# Designing a nanobody against 5-formyltetrahydrofolate cyclo-ligase

The target was 5-formyltetrahydrofolate cyclo-ligase, an enzyme of folate metabolism, from Bacteroidota. The site spanned helices, strands and loops, mixing hydrophobic and acidic side chains.

Target sequence, possibly a single domain: MLKSEARKLYRQKRAAITPREQRIWDDLLLIQFQQLSLPPVRSVFSYAAIENRKEISPDAIIGYLEFSNPGLKIAYPVYDHSIAAMKAVWVNDATFFVVNPQGISEPENGIPAAPGELDIILVPLLCFDKAGYRVGYGKGVYDKFLKNVRPDALKIGLSYFEAVANIEDTNEFDVSLNYCITPHRIYEF

Starting nanobody: DVQLVESGGGSVQAGGSLRLSCAASGKTISNYVMGWFRQAPGKEREGVAAGDGATGFTYYADSVKGRFTVSLDNAENTVYLQMNSLKPEDTALYYCAAKESRYSSGYRPGSRWYWGQGTQVTVSS

Predicted starting complex, target first:
Amino acid sequence: MLKSEARKLYRQKRAAITPREQRIWDDLLLIQFQQLSLPPVRSVFSYAAIENRKEISPDAIIGYLEFSNPGLKIAYPVYDHSIAAMKAVWVNDATFFVVNPQGISEPENGIPAAPGELDIILVPLLCFDKAGYRVGYGKGVYDKFLKNVRPDALKIGLSYFEAVANIEDTNEFDVSLNYCITPHRIYEF
Amino acid sequence: DVQLVESGGGSVQAGGSLRLSCAASGKTISNYVMGWFRQAPGKEREGVAAGDGATGFTYYADSVKGRFTVSLDNAENTVYLQMNSLKPEDTALYYCAAKESRYSSGYRPGSRWYWGQGTQVTVSS
């Protein structure tokens, strides 16, 4: 399957999800994520789910990680137009979030997080293949960012749908996941 | 601020059961993740079980799955931990804790846990 074909198909499949299905699948995703055997986690790079695209909210997963790791530090992405790249910023209870022109909620004020400080990266996706490659919205922003994280940082995707067999047009700049969680199983790559 | 008062700790033989209670005041638990944590001597504090009052989501440590059950009673503003099939390694000081739910309207990322004073559980072999 080509990336362009996958984007078209999985946007359609995502748009067809009912609120009831989404609630059930969110519960199952949390149950599956809790089965994952993780080393001690000091930090997570999350994302703000885009509601009108029916992106999986990572909030239940973050809640579980906060329970499992009481001192967990949380970072969120900010797109920096001056360098045309995504960066990570630490957030806390004093941080304000604002919606950018793309409809993504971003922290307005936060302390820069070096990519080397991140233990887990939650990566948004439309679909993924059995080799751990994902299809996103076609901007390559996460692939560029992920090249700067620690080699032992865990890159974890969340998906309502099972893996496709193969993404045919992957290239040398695509970064694979370590895990992808679905309502029914954990994929390890 | 939320105030938390634990009760129900004590001594029991291995294989036995105990039920811990944590009465919350000042805030309704429906806006909080209500959790149980424990700390044995010389060890770090660890999460045991928690329930999100806003969503009903529950979290469990692997070491207690199938043996411990967390439940929330909104009418009593109280969270419980039912501990069955207790083992000597469950011996610890157990803390009730509350953290604003990520699903509450007042949630702020990076908000902290509020802690009770703890109740001792001792499991003898």

All structures and outcomes here were predicted by computation, and none was checked by experiment. Numbering is sequential along each chain. Each round made substitutions in the parent, the best nanobody so far, within its binding loops, CDR1 to CDR3.

## Round 1

The binder received phenylalanine in place of Ile29, serine in place of Thr55 and phenylalanine in place of Ser111. Only Ser111, in CDR3, had reached the target, grazing its Asp93.

Predicted affinity was higher, and this became the parent. Phe111 lay against target Ile74, Val91, Asn92 and Asp93, and binder Tyr107 met target Phe97, while positions 29 and 55 stayed clear. Covering this partly hydrophobic patch plausibly helped, though no substitution was isolated.

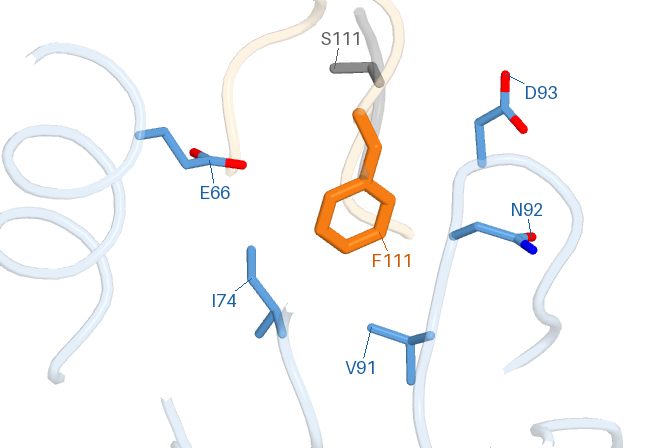
Phenylalanine (orange) in place of Ser111 (gray), with target Ile74, Val91, Asn92 and Asp93 (blue). Only one of the repeated predictions is pictured each time, with dashes for its possible hydrogen bonds; only those that persist from model to model count as bonds in the text.

## Round 2

Next came valine in place of Thr58, which had brushed target Leu30 and Gln34, and threonine in place of Phe111, which had covered the target's Val91 patch.

Predicted affinity was about the same, so the parent stayed. Val58 grazed target Gln34, and Thr111 kept only target Asp93. The contacts did not explain why losing the ring cost so little.

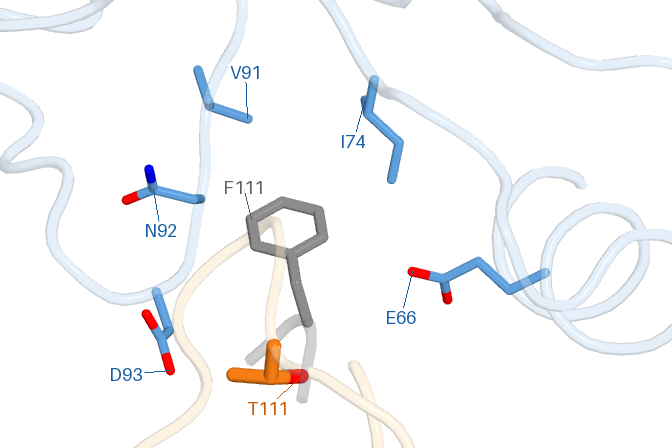
Threonine in place of Phe111, with target Ile74, Val91 and Asp93.

## Round 3

This round put isoleucine in place of both Phe57 and Phe111. The former, in CDR2, had touched target Asp26, Asp27, Leu30 and Ala60, and the latter the Val91 patch.

The variant was predicted to bind better and was kept. In a shifted pose, Ile57 met target Asp27, Leu30 and Ile31, and Ile111 met target Tyr76 and Val91. Either branched side chain may have suited its hydrophobic neighbors.

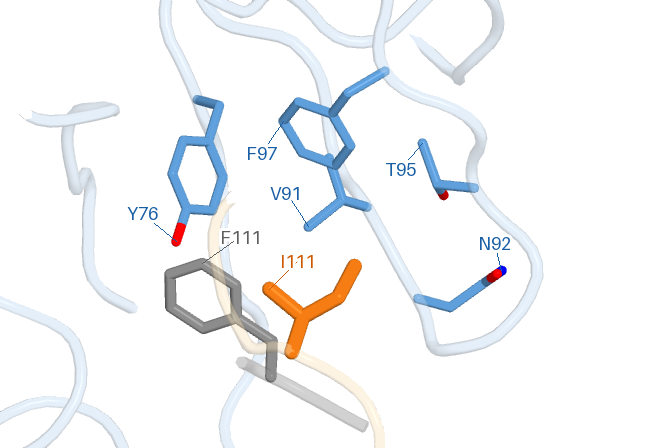
Isoleucine in place of Phe111, superimposed, with target Tyr76 and Val91.

## Round 4

The variant carried glutamine in place of Arg108, which had skimmed target Phe97 and Ser105, and phenylalanine in place of Ile111, which had touched target Tyr76 and Val91.

The pair was expected to help and was carried forward. Gln108 hydrogen-bonded to the backbone of target Thr95 and Phe97, while Phe111 spread across target Ile74, Tyr76, Val91, Asn92, Asp93 and Phe97. Both the polar bonds and the broader packing may have contributed.

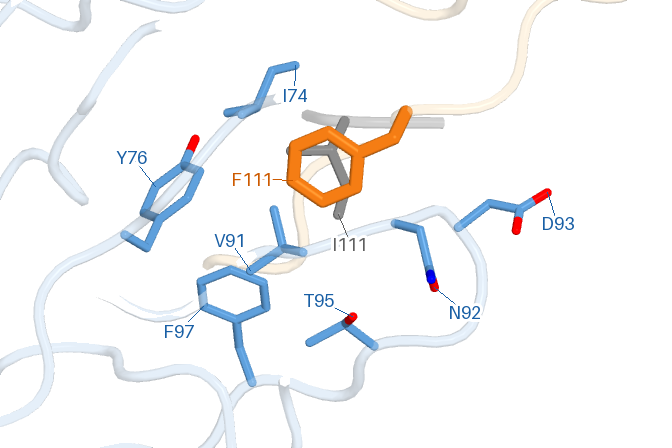
Phenylalanine in place of Ile111, with target Ile74, Tyr76, Val91 and Phe97.

## Round 5

CDR2 received aspartate in place of Ser55, which had grazed target Asp27, and asparagine in place of Tyr59, which had rested on target Gln34, Tyr64 and Phe67.

Predicted affinity was far lower, and the parent stayed. The variant could not be placed reliably on the target. Lost aromatic packing or repulsion from target Asp27 might have been responsible.

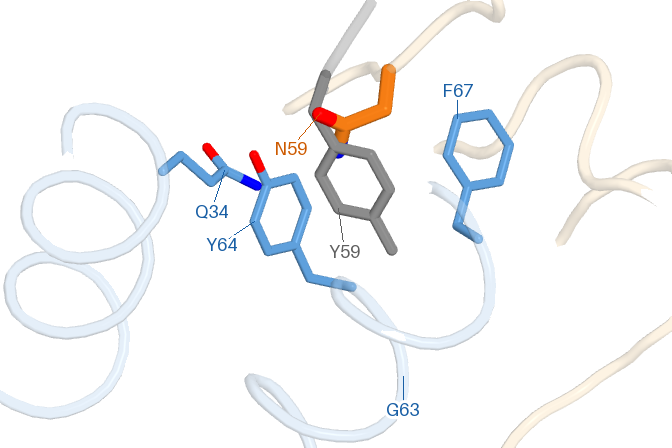
Asparagine in place of Tyr59, with target Gln34, Tyr64 and Phe67.

## Round 6

The substitutions were arginine in place of both Ala50 and Tyr59, which had shared target Phe67, and threonine in place of Ser55, near target Asp27.

This variant was predicted to bind far worse and was dropped. Its binding geometry was uncertain, but long, charged side chains probably suited the aromatic helix face poorly.

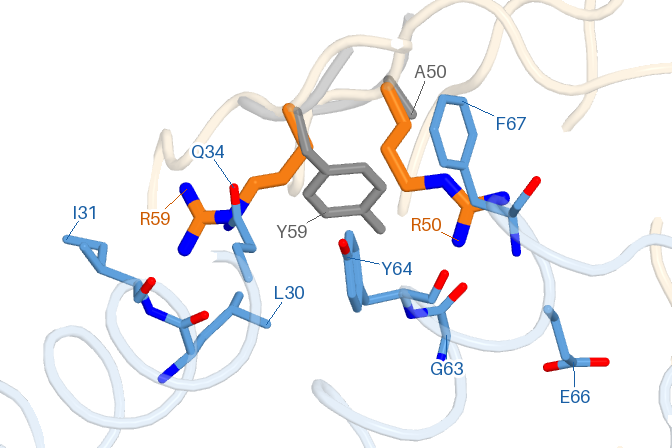
Arginine in place of Tyr59 and Ala50, overlaid on the parent's pose, with target Tyr64 and Phe67.

## Round 7

CDR3 received tyrosine in place of Lys99, which had formed a salt bridge with target Glu66, and threonine in place of Gln108, which had bonded to the target's backbone.

Together they were expected to hurt greatly, and neither was kept. Tyr99 hydrogen-bonded to the backbone of target Asp59, while Thr108 only grazed target Phe97. The new bond apparently could not replace the charge pair and glutamine's longer reach.

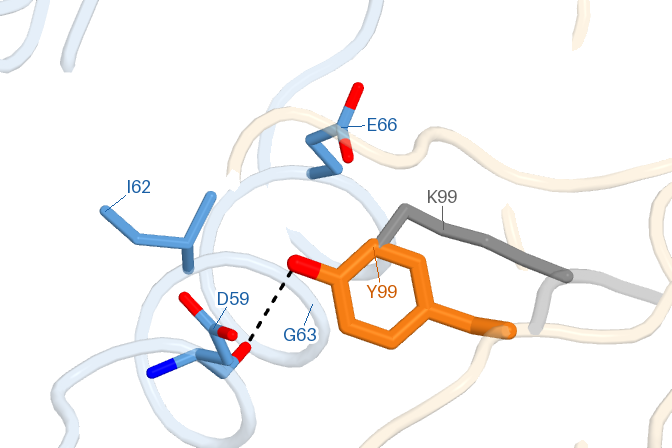
Tyrosine in place of Lys99, with target Asp59, Gly63 and Glu66.

## Round 8

The sole substitution was glycine in place of Pro109, which had rested on target Phe97.

Predicted affinity was higher, making this the parent. Gly109 itself hardly met the target, but binder Gly110 and Phe111 gained backbone hydrogen bonds to target Asp93, and binder Arg102 formed a salt bridge with target Glu66. Binder Ile57 left its helix contacts behind. Glycine's flexibility probably let the loop settle where its neighbors could bond.

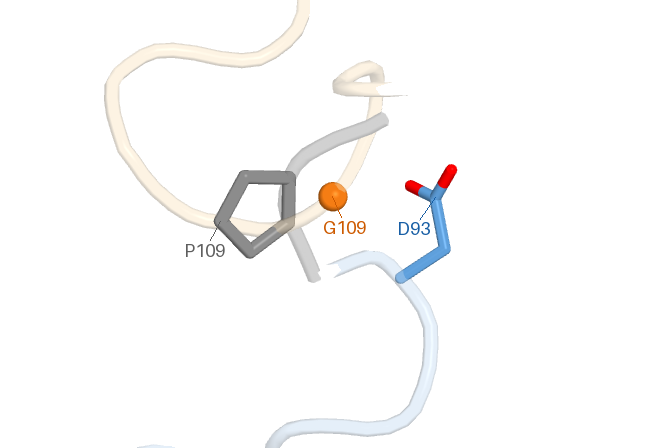
Glycine in place of Pro109, superimposed, with target Asp93.

## Round 9

This round tried tyrosine in place of Gly109, which had brushed target Asp93, and asparagine in place of Gly110, whose backbone had bonded to it.

The variant was predicted to bind worse and was set aside. The pose shifted, Tyr109 met target Asp59, and positions 110 and 111 lost their bonds to target Asp93. The turn may have needed backbone angles most accessible to glycine.

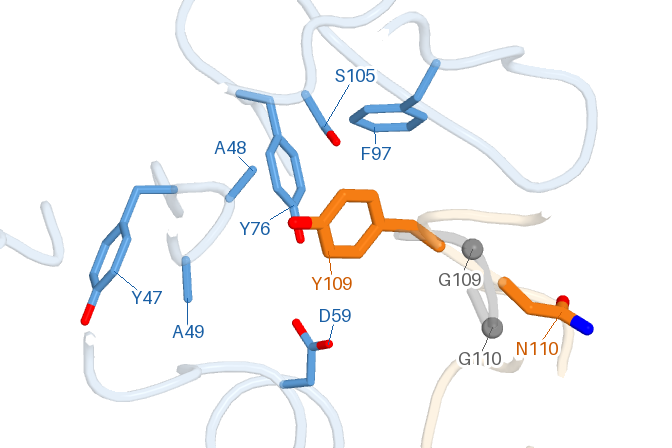
Tyrosine in place of Gly109 and asparagine in place of Gly110, superimposed, with target Asp59, Tyr76 and Phe97.

## Round 10

The binder received tryptophan in place of Tyr107, which had touched target Ala48, Tyr76, Phe97 and Ser105, and serine in place of Arg112, whose backbone had bonded to target Asp93.

Predicted affinity was essentially unchanged, and the parent remained. Trp107 kept the packing without tyrosine's hydrogen bond to target Ser105, and Ser112 kept the backbone bond. An aromatic ring seemed sufficient at 107, and the side chain seemed secondary at 112.

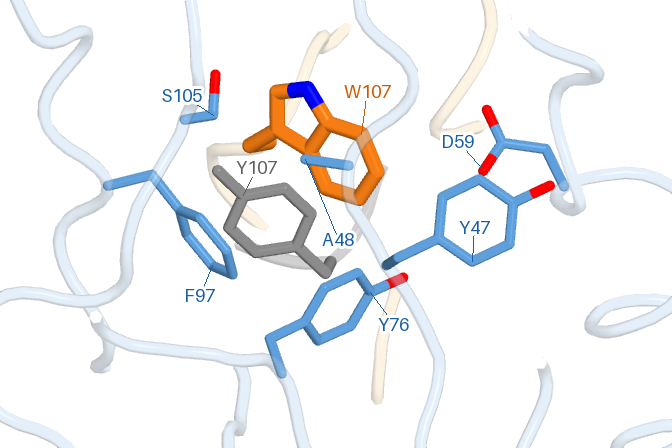
Tryptophan in place of Tyr107, superimposed, with target Ala48, Tyr76, Phe97 and Ser105.

## Round 11

Here tyrosine stood in place of Phe111, which had covered target Ile74, Val91, Asn92 and Asp93.

Predicted affinity was far lower, so phenylalanine stayed. Tyr111 hydrogen-bonded to target Glu66 in a shifted pose, while binder Arg102 lost its salt bridge there and binder Phe37 left target Pro70. Accommodating the added hydroxyl probably displaced more valuable interactions.

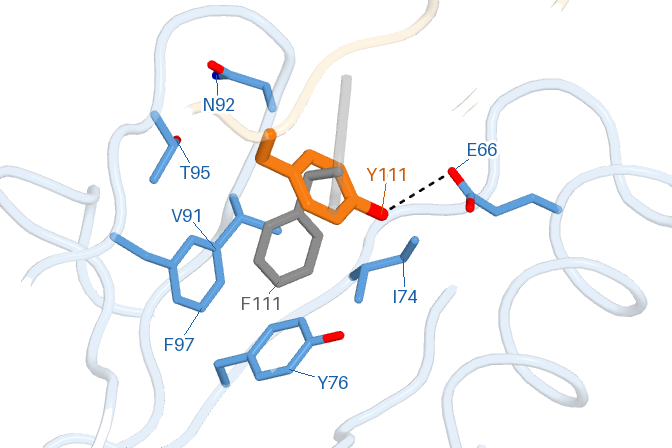
Tyrosine in place of Phe111, superimposed, with target Glu66, Ile74 and Val91.

## Round 12

Tyrosine in place of Phe111, on the same patch, was paired with serine in place of Arg102, which had contacted target Asp59, Gly63 and Glu66.

The combination was predicted to bind far worse and was discarded. Ser102 made no lasting contact, Tyr111 hydrogen-bonded to target Tyr76, and binder Tyr107 lost much of its packing as the pose moved. The hydroxyl may again have been disruptive, leaving serine's share unclear.

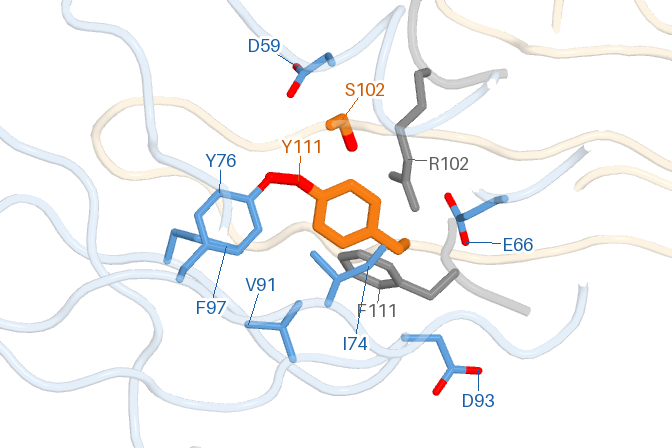
Tyrosine in place of Phe111 and serine in place of Arg102, with target Asp59, Glu66 and Tyr76.

## Round 13

The variant had isoleucine in place of Tyr59, which had lain against target Tyr64 and Phe67, and threonine in place of Tyr107, whose partners included target Tyr76 and Phe97.

These substitutions were expected to hurt severely and were dropped. No dependable pose emerged. Smaller, branched side chains probably could not replace the rings, though either loss might have dominated.

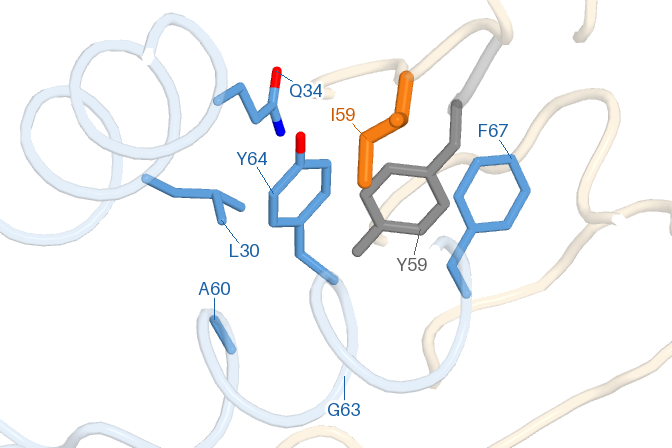
Isoleucine in place of Tyr59, with target Tyr64 and Phe67.

## Round 14

This round put tyrosine in place of Arg102, which had touched target Asp59 and Gly63 and paired with target Glu66.

Predicted affinity was lower, and arginine was retained. Tyr102 merely brushed target Asp59, the pose shifted, and binder Gly110 and Phe111 lost their bonds to target Asp93. This acidic stretch likely favored a positive charge.

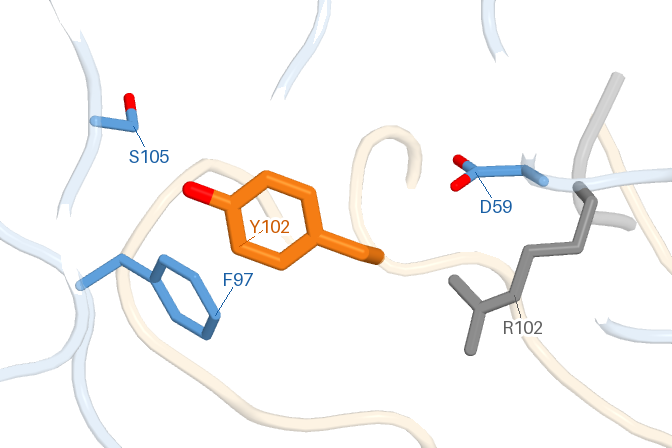
Tyrosine in place of Arg102, superimposed, with target Asp59, Phe97 and Ser105.

## Round 15

The binder received glutamine in place of Lys99, a salt-bridge partner of target Glu66, and proline in place of Gly109, which had grazed target Asp93.

The variant was predicted to bind worse, so the parent stood. In a different pose, Gln99 bonded to the backbone of target Asp59, and Pro109 met target Ala48 and Ser105. Lost charge, a stiffer loop or both could have accounted for this.

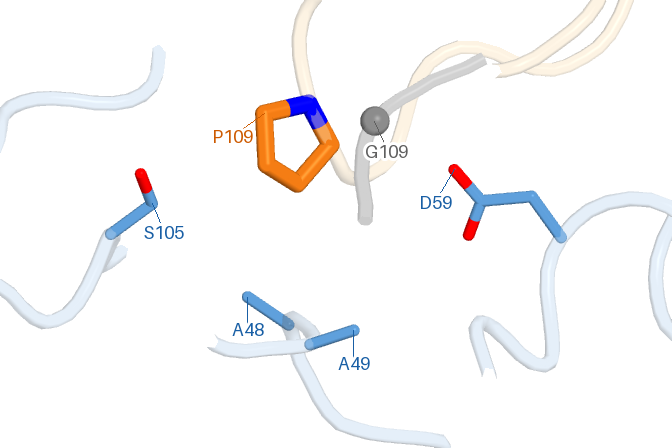
Proline in place of Gly109, superimposed, with target Ala48 and Ser105.

## What the target wanted

The best design came from round 8 and was predicted to bind far better than the start. It carried the new residues Phe29, Ser55, Ile57, Gln108, Gly109 and Phe111, of which only Gly109 had been introduced alone.

Final nanobody: DVQLVESGGGSVQAGGSLRLSCAASGKTFSNYVMGWFRQAPGKEREGVAAGDGASGITYYADSVKGRFTVSLDNAENTVYLQMNSLKPEDTALYYCAAKESRYSSGYQGGFRWYWGQGTQVTVSS

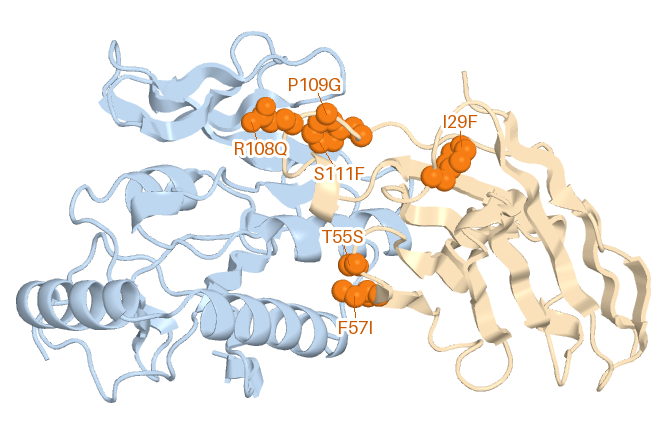
The final complex, with the target pale blue, the binder pale orange and side chains differing from the start as orange spheres.

The predictions favored aromatic packing across the site. Binder Tyr59 covered target Tyr64 and Phe67, supported by small Ala50, while framework Phe37 and Trp115 met target Pro70. Position 107 accepted tyrosine or tryptophan against target Tyr76 and Phe97. Phenylalanine at 111 suited target Ile74 and Val91, although smaller residues were tolerated alongside other substitutions.

They also favored positive side chains at binder positions 99 and 102, facing target Glu66, and glycines at 109 and 110 in a loop that offered its backbone to target Asp93. They disfavored tyrosine at 111 and every variant that removed either positive charge, replaced those glycines or gave up the ring at binder position 59.